Interviewer: The target is a bacterial BrnT family toxin.

Target sequence: MLIERLIWDTWNRDHIAQHDVTPEEVEQVISNEYVFFPSYKGRVVVIGLTDTGRALHITLATHGVETYYVVTARVADRKERAYYQKYKDEQQEVSV

Starting nanobody, numbered sequentially along the chain: QVQLVESGGGLVQAGGSLRLSCAASGSISTPLLMGWYRQAPGKQREVVATSTRGGRTNYADSVKGRFTISRDNDKNTVDLQMNNLKPEDTADYYCRARAEDSSGQYRSYWGQGTQVTVSS

Co-folded model of the target and the binder:
């Protein structure tokens, strides 16, 4: 999976701030080693680490070619962190 | 305007080595990610190696132990040392940087590519 661009607006910036997550942290996660899987209605979940090692769970909606809208983001729970550790080496990058 | 410029590609015999270099021209913030991608004829583009601003590196399984990525955050350069090259490494190699543009939005910048040909 390749992410060229994330779409930010006032709504989604304010929404993730309620979870103590910044857009910079989301950009760090998608710019690092992450795992992903499909979610309901064609959305994608991403789990990965910030530069400081903070684990995030991010929900994306397709917004064009390799372009995604950030629906929400929060700290990953214990099961989600375990999933990341187990599969991080199997989902190494660009996919179609 | 920002441009990524690759160099170091060429023709090499199997078992040989090449070093690719990529430098960002123009003014950009330190990229969150720099990396190398490749595309062989008739195949999809694939990741080769990536390096984060914090120094974390990742490699495709097919190149682990043979390729080494290195990055200079002060110069916004990224290099790929390719050892023990195989014919299946033949591809166009592209540099990528993910960085904040002048409007404050993150985007990817791509180089034009450099050809690597490994003959048997």
């Amino acid at each position: 999976m390749l992410i060229e661009r994330l779409i930010w607006d006032t709504w989604n910036r304010d929404h993730i701030a309620q979870h103590d997550v910044t857009p910079e942290e989301v950009e760090q996660v998608i710019s690092n080693e992450y795992v992903f899987f499909p979610s309901y209605k064609g959305r994608v979940v991403v789990i990965g680490l910030t530069d400081t090692g903070r684990a995030l769970h991010i929900t994306l909606a397709t917004h064009g070619v390799e372009t995604y809208y950030v629906v929400t983001a929060r700290v990953a729970d214990r099961k989600e962190r375990a999933y990341y550790q187990k599969y991080k080496d199997e989902q190494q990058e660009v996919s179609v | 305007q920002v441009q990524l410029v690759e160099s170091g590609g060429g023709l090499v015999q199997a078992g040989g080595s090449l070093r690719l270099s990529c430098a960002a021209s123009g003014s950009i913030s330190t990229p969150l990610l720099m990396g190398w991608y490749r595309q062989a004829p008739g195949k999809q583009r694939e990741v080769v190696a990536t390096s984060t601003r914090g120094g974390r590196t990742n490699y495709a399984d097919s190149v682990k132990g043979r390729f080494t990525i290195s990055r200079d955050n002060d110069k916004n350069t990224v290099d790929l040392q390719m050892n023990n090259l195989k014919p299946e490494d033949t591809a166009d190699y592209y540099c990528r940087a993910r960085a904040e543009d002048s409007s404050g939005q993150y985007r990817s910048y791509w180089g034009q590519g450099t050809q690597v040909t490994v003959s048997s």

Designer: All structures and binding outcomes here are computed predictions, with no measurements behind them.

Interviewer: In the first round, what's Arg96→Val likely to do to binding?

Designer: Likely diminish it. Arg96, in the nanobody's CDR3 loop, hydrogen-bonds to the backbone of target Ile3. Valine's short, nonpolar side chain cannot do that, which may be why the variant has no reliable placement. The starting design remains the current lead.

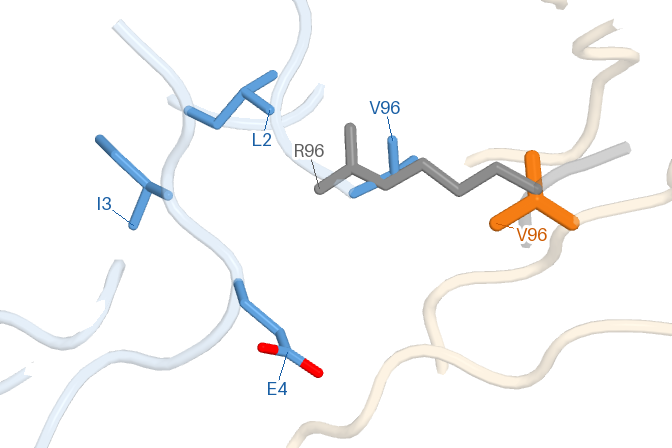
Arg96→Val near target Leu2, Ile3, Glu4 and Val96, with the old side chain gray, the new one orange and target residues blue. These views use one predicted model apiece and draw its polar contacts as dashes; only those that persist from model to model count as bonds in the text.

Interviewer: Sort Leu33→Lys + Arg96→Lys into a bin: stronger binder, weaker binder or no change.

Designer: Weaker, by prediction. Leu33 in CDR1 rests against target Ser31, and lysine brings a charge to that snug spot while the Ile3 bond donor also changes. The resulting pose is uncertain, and neither edit can be singled out.

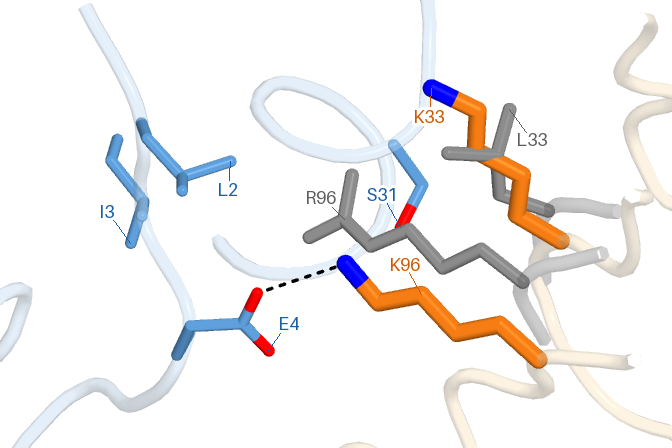
Leu33→Lys + Arg96→Lys with target Leu2, Ile3, Glu4 and Ser31.

Interviewer: If Arg96→Lys alone were built, would it beat the current lead?

Designer: Probably not; it should fall far short, again without a dependable pose. Lysine keeps the charge, so bonding to target Ile3 seems to need arginine's reach or its broad guanidinium group. The contacts don't explain why this fares worse than the double edit.

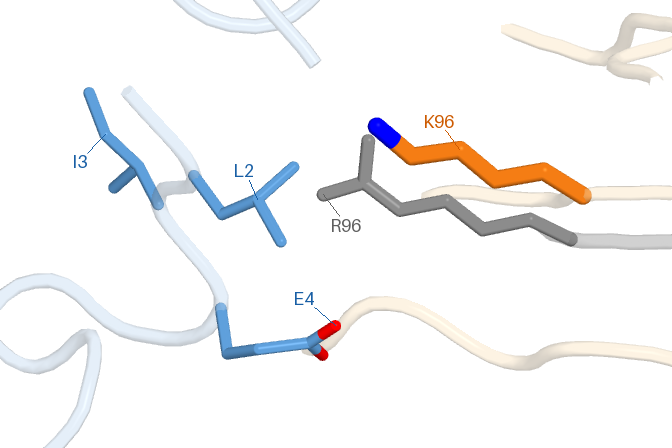
Arg96→Lys beside target Leu2, Ile3 and Glu4.

Interviewer: How does Ser108→Leu affect affinity?

Designer: Predicted affinity drops sharply. Ser108 in CDR3 hydrogen-bonds to target Glu4. Leucine removes the hydroxyl and adds bulk, either of which could explain why the complex no longer settles into a clear arrangement.

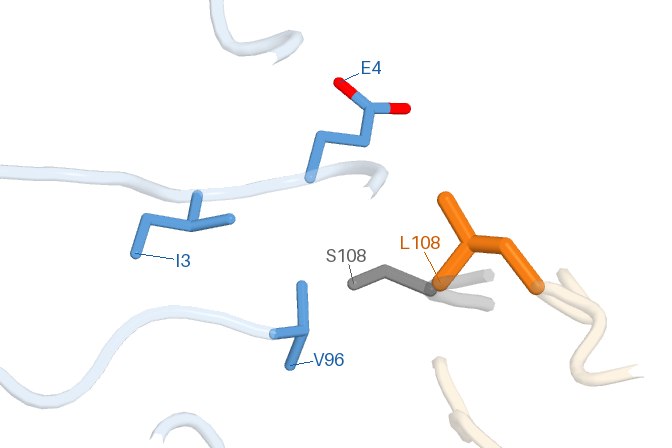
Ser108→Leu near target Ile3, Glu4 and Val96.

Interviewer: What's Leu33→Phe + Arg98→Lys likely to do?

Designer: Likely weaken binding. Arg98 in CDR3 forms a salt bridge with target Glu27 and leans on Ile30, both helical residues. Lysine may reproduce that poorly, or phenylalanine may crowd target Ser31; the pose is too doubtful to tell. The starting design stays.

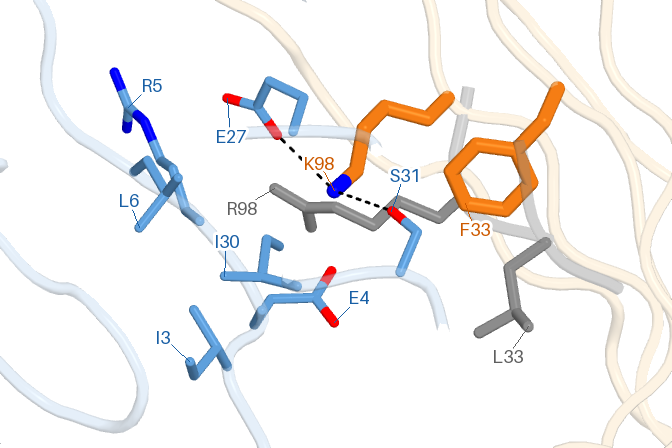
Leu33→Phe + Arg98→Lys with target Glu27, Ile30 and Ser31.

Interviewer: Which bin does Gly54→Ser + Arg98→Tyr belong in?

Designer: A much stronger predicted binder, and it becomes the current lead. Tyr98 trades the salt bridge for a hydrogen bond to target Glu27 and lies against both Glu27 and Ile30. A ring with a polar tip plausibly suits this partly greasy, partly acidic patch. In CDR2, Ser54 grazes target Asp51 where glycine had no lasting contact, so both edits may contribute.

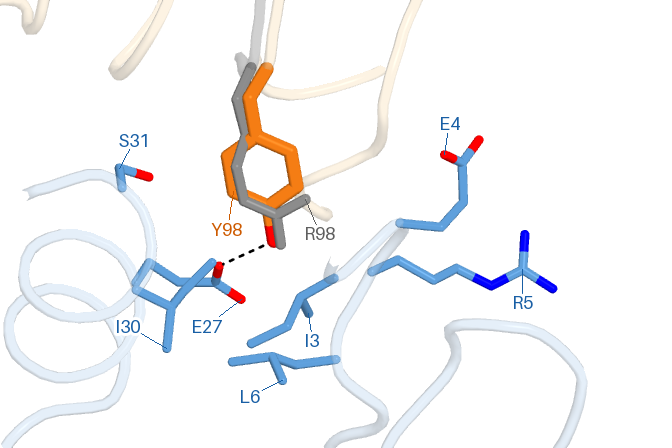
Arg98→Tyr among target residues including Leu6, Glu27 and Ile30.

Interviewer: Would Leu32→Thr beat that design?

Designer: Probably not; it is expected to trail badly. Leu32 in CDR1 covers Glu27, Gln28 and Ser31 on the target helix. Threonine offers only a hydrogen bond to Ser31, and the nanobody's Tyr106 also stops resting on target Glu24. One polar bond apparently cannot replace that coverage.

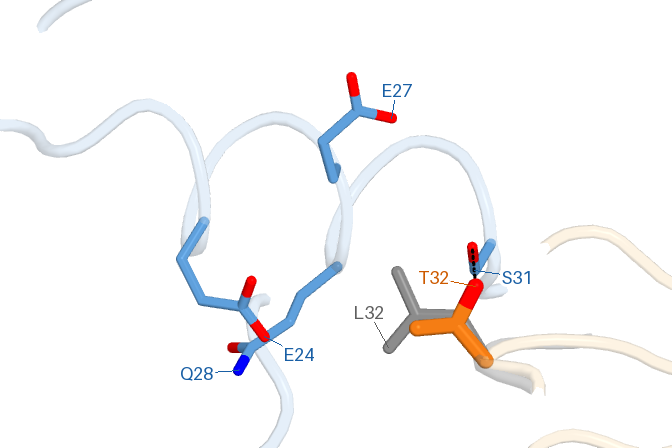
Leu32→Thr facing target Glu24, Glu27, Gln28 and Ser31.

Interviewer: Evaluate the effect of Thr52→Pro on affinity.

Designer: Computed affinity increases, making this the current lead. Both residues at this CDR2 position sit against target Asn32, but the neighbors shift: Ser54 gains a hydrogen bond to target Asp51, while Arg53 loses its salt bridge to target Glu24. Proline restricts the backbone and may hold the loop in a shape that suits Asp51.

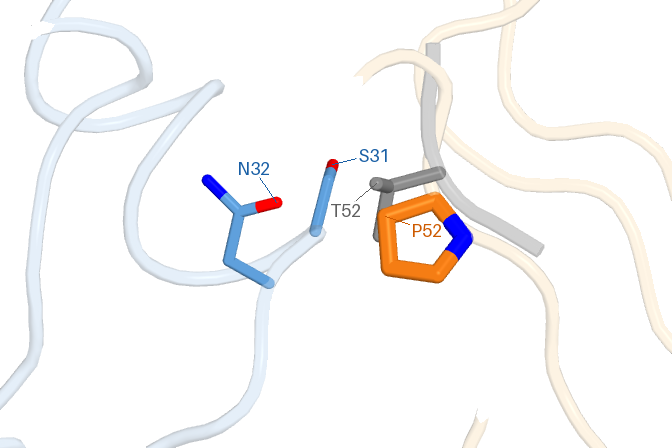
Thr52→Pro beside target Ser31 and Asn32.

Interviewer: What's Ser108→Arg likely to do to binding?

Designer: Likely diminish it greatly. In the current lead, Ser108 nestles against target Glu4 with several hydrogen bonds, including one between the two backbones. Arginine complements the charge, yet no convincing pose emerges. As with leucine, there may simply be no room.

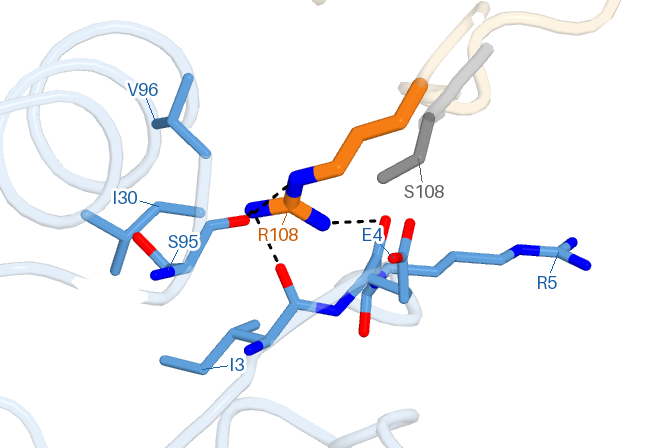
Ser108→Arg near target Ile3, Glu4, Arg5 and Ile30.

Interviewer: Is Arg107→Ser + Ser108→Pro stronger, weaker or unchanged?

Designer: Much weaker, as modelled. Arg107 only brushes target Glu4 and Arg5; Ser107 hydrogen-bonds to Arg5, and Pro108 touches it too. But proline has neither a backbone NH nor a hydroxyl, and this position's bonds to Glu4 vanish. The nanobody's Tyr37 and Arg96 also leave target Leu2, and Arg96 releases Ile3. I suspect the proline, though it isn't isolated.

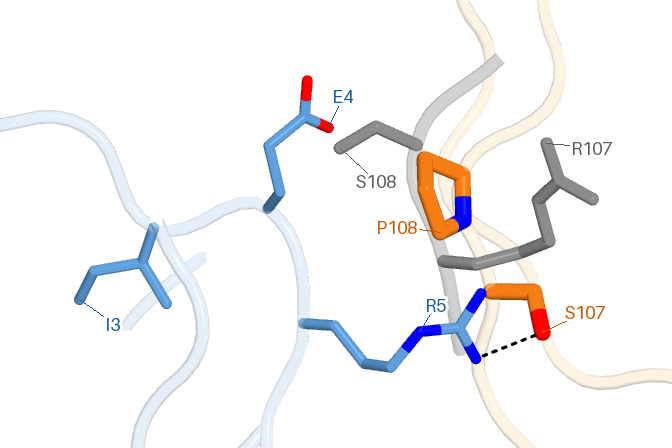
Arg107→Ser + Ser108→Pro alongside target Ile3, Glu4 and Arg5.

Interviewer: Would Arg56→Tyr + Tyr106→Asp outperform the current lead?

Designer: Probably not; it should be far behind, and its placement is unresolved. Arg56 in CDR2 pairs with target Glu33, though it also lies near the positive Lys88. Tyr106 in CDR3 hydrogen-bonds to target Glu24 and covers Glu24 and Glu27. Aspartate would put a negative charge beside those two acids, a plausible cause, but Tyr56 also gives up the salt bridge.

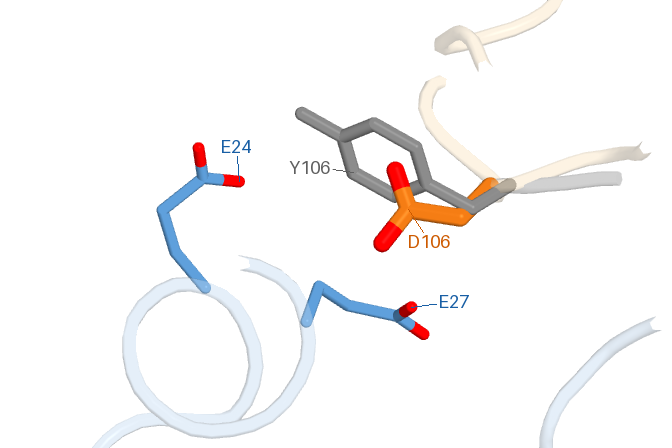
Tyr106→Asp near target Glu24 and Glu27, with the variant overlaid on the earlier design's pose.

Interviewer: What happens to affinity with Ser54→Arg + Tyr59→Asn?

Designer: It is predicted to decrease. Ser54's hydrogen bond to target Asp51 gives way to arginine lying against that residue, without a salt bridge, and bonding through its backbone to target Asn32. Position 59 in CDR2 has no persistent target contact either way. The lost serine bond may matter, but so may an indirect effect of Asn59.

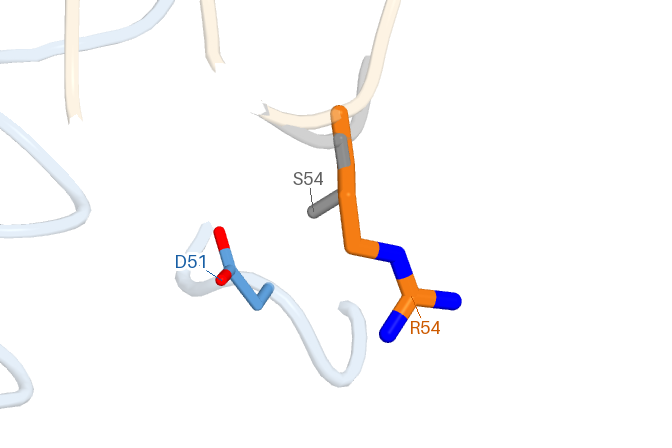
Ser54→Arg beside target Asp51.

Interviewer: What's Leu32→Tyr likely to do?

Designer: Likely reduce binding a great deal. Tyrosine still meets target Glu27 and Ser31 but misses Gln28, and the nanobody's Tyr106 loses both its hydrogen bond and its packing with target Glu24. Since threonine also disturbs Tyr106, leucine's shape seems to help that neighbor sit properly.

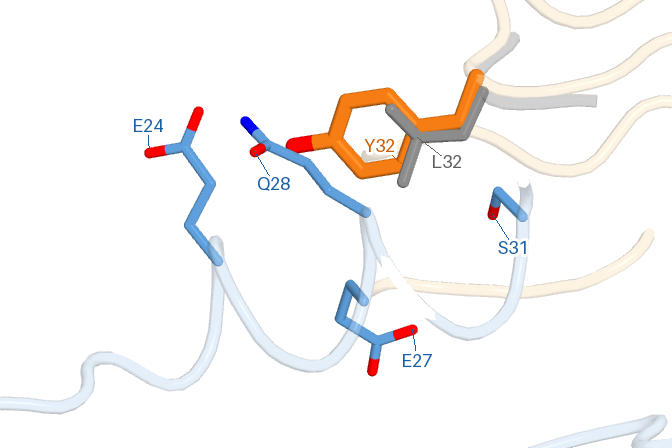
Leu32→Tyr facing target Glu24, Glu27, Gln28 and Ser31.

Interviewer: Where would you sort Ser108→His?

Designer: Among the much weaker binders, by prediction. Histidine can hydrogen-bond, but no trustworthy pose remains to replace serine's close grip on target Glu4. Greasy, charged and polar substitutes all fare badly here, which suggests that small size matters.

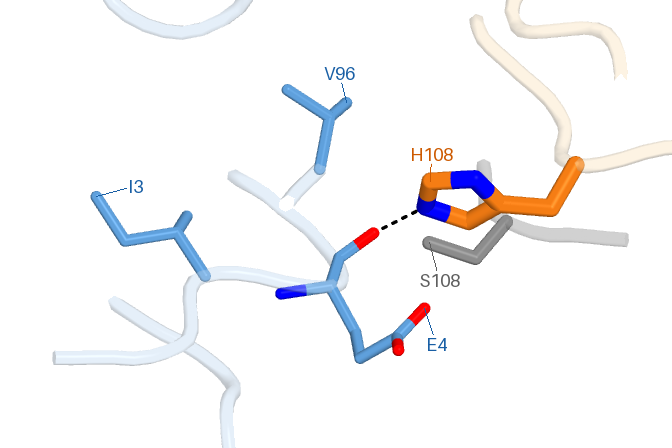
Ser108→His near target Ile3, Glu4 and Val96.

Interviewer: If Tyr98→Phe were built, would it beat the current lead?

Designer: Probably not; the expected loss is large. Phenylalanine keeps the ring that lies on target Glu27 and Ile30 but lacks the hydroxyl that bonds to Glu27, and the binding arrangement becomes uncertain. This single edit suggests the ring needs its polar tip.

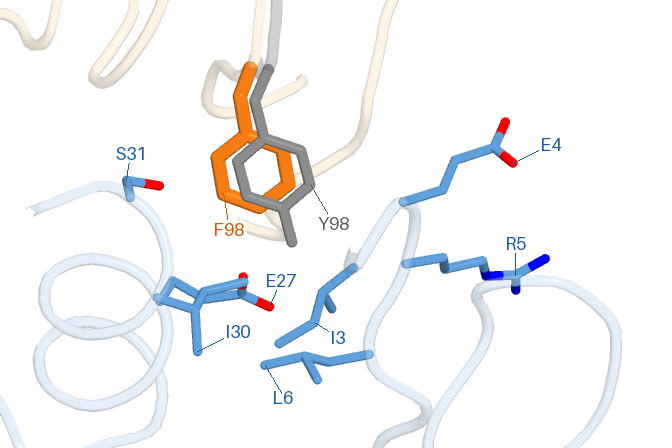
Tyr98→Phe among target residues including Leu6, Glu27 and Ile30.

Interviewer: Evaluate Arg53→Pro + Tyr98→Arg.

Designer: Modelled affinity falls steeply, with no well-defined pose. Proline removes Arg53's salt bridge to target Asp51 and stiffens CDR2 right after Pro52. Arginine at 98 works in the starting design but forfeits tyrosine's ring against target Glu27 and Ile30. Either edit could be responsible.

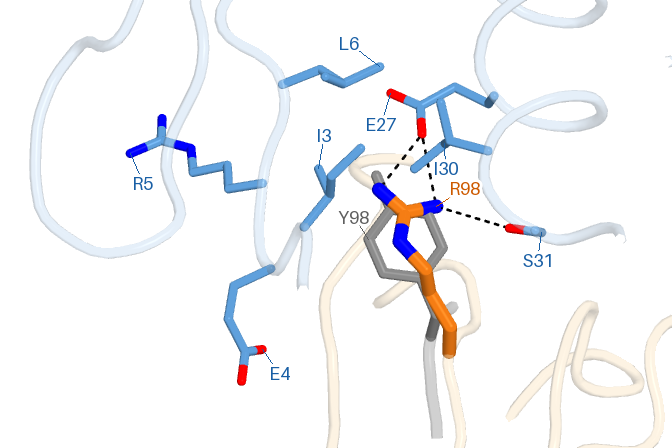
Tyr98→Arg among target residues including Leu6, Glu27 and Ile30.

Interviewer: What's Leu32→Ile + Ser54→Gly likely to do to binding?

Designer: Likely diminish it. Isoleucine keeps leucine's contacts with target Glu27, Gln28 and Ser31, while glycine loses the bond to target Asp51 and only skims it and Asn32. Arg53 switches its salt bridge from target Asp51 to Glu24, and Ser108 loses its backbone pairing with target Glu4. A looser CDR2 could explain this, though isoleucine's different branching may contribute.

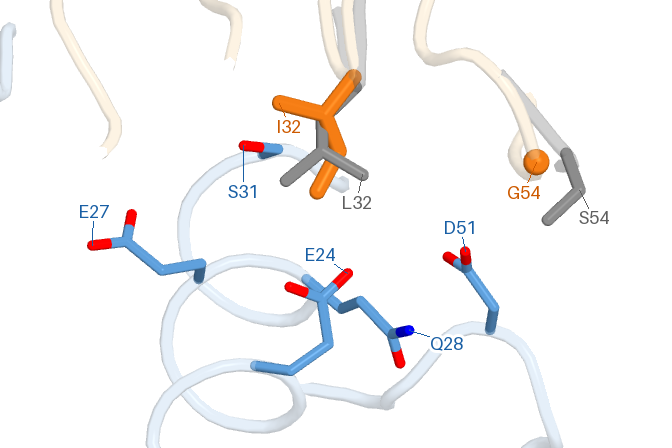
Leu32→Ile + Ser54→Gly with target Glu27, Gln28, Ser31 and Asp51.

Interviewer: Sort Arg56→Ser + Glu100→Lys: stronger, weaker or no change?

Designer: Stronger, by prediction, and both edits are kept. Ser56 makes no regular contact, giving up the salt bridge to target Glu33 but also the repulsion from target Lys88. In CDR3, Glu100 has no stable contact, whereas lysine lightly touches target Glu24 and brings positive charge toward an acidic helix. Better charge balance is a reasonable guess, but the credit cannot be divided.

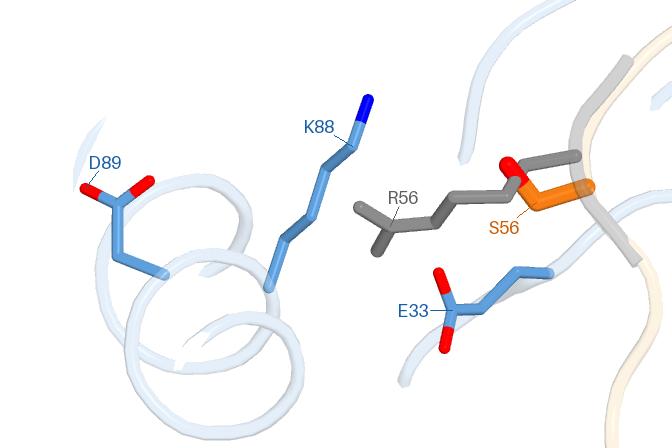
Arg56→Ser near target Glu33, Lys88 and Asp89.

Interviewer: Which design is best overall?

Designer: That one, carrying Thr52→Pro + Gly54→Ser + Arg56→Ser + Arg98→Tyr + Glu100→Lys. It is predicted to bind far better than the start, with a confidently modelled interface.

Final sequence: QVQLVESGGGLVQAGGSLRLSCAASGSISTPLLMGWYRQAPGKQREVVATSPRSGSTNYADSVKGRFTISRDNDKNTVDLQMNNLKPEDTADYYCRAYAKDSSGQYRSYWGQGTQVTVSS

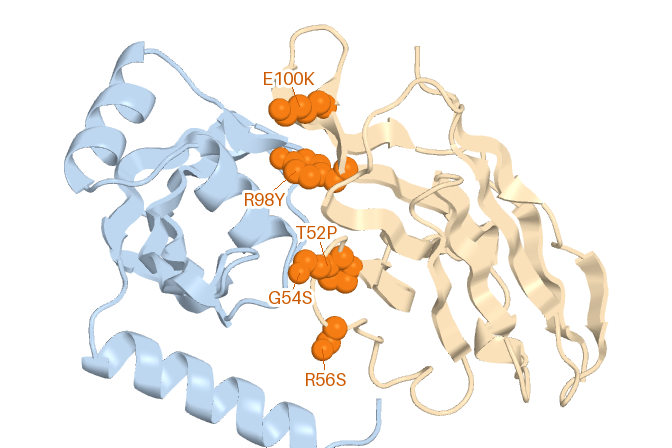
The whole final complex, with the target pale blue, the nanobody pale orange and side chains that differ from the start as orange spheres.

Interviewer: What does this target want from a binder?

Designer: At the target's N-terminal stretch, the predictions favor arginine at nanobody position 96, reaching Leu2 and the Ile3 backbone, and a small serine at 108 that bonds closely with Glu4. From the framework, Tyr37 and Trp110 rest on target Leu2, and Trp110 also bonds to Glu4.

Along the target's acidic helix, they favor packing combined with hydrogen bonds: leucine at 32 across Glu27, Gln28 and Ser31, tyrosine at 98 on Glu27 and Ile30, and tyrosine at 106 on Glu24 and Glu27. In CDR2, they favor proline at 52 against target Asn32, with Arg53 forming a salt bridge to target Asp51 and Ser54 resting against it. Ser56 and Lys100 are supported only as a pair.

The predictions argue against bulk at 108, valine or even lysine at 96, threonine or tyrosine at 32, and removing Tyr98's hydroxyl. Less certainly, because they come with other edits, proline at 108 and an acid at 106 also look worth avoiding.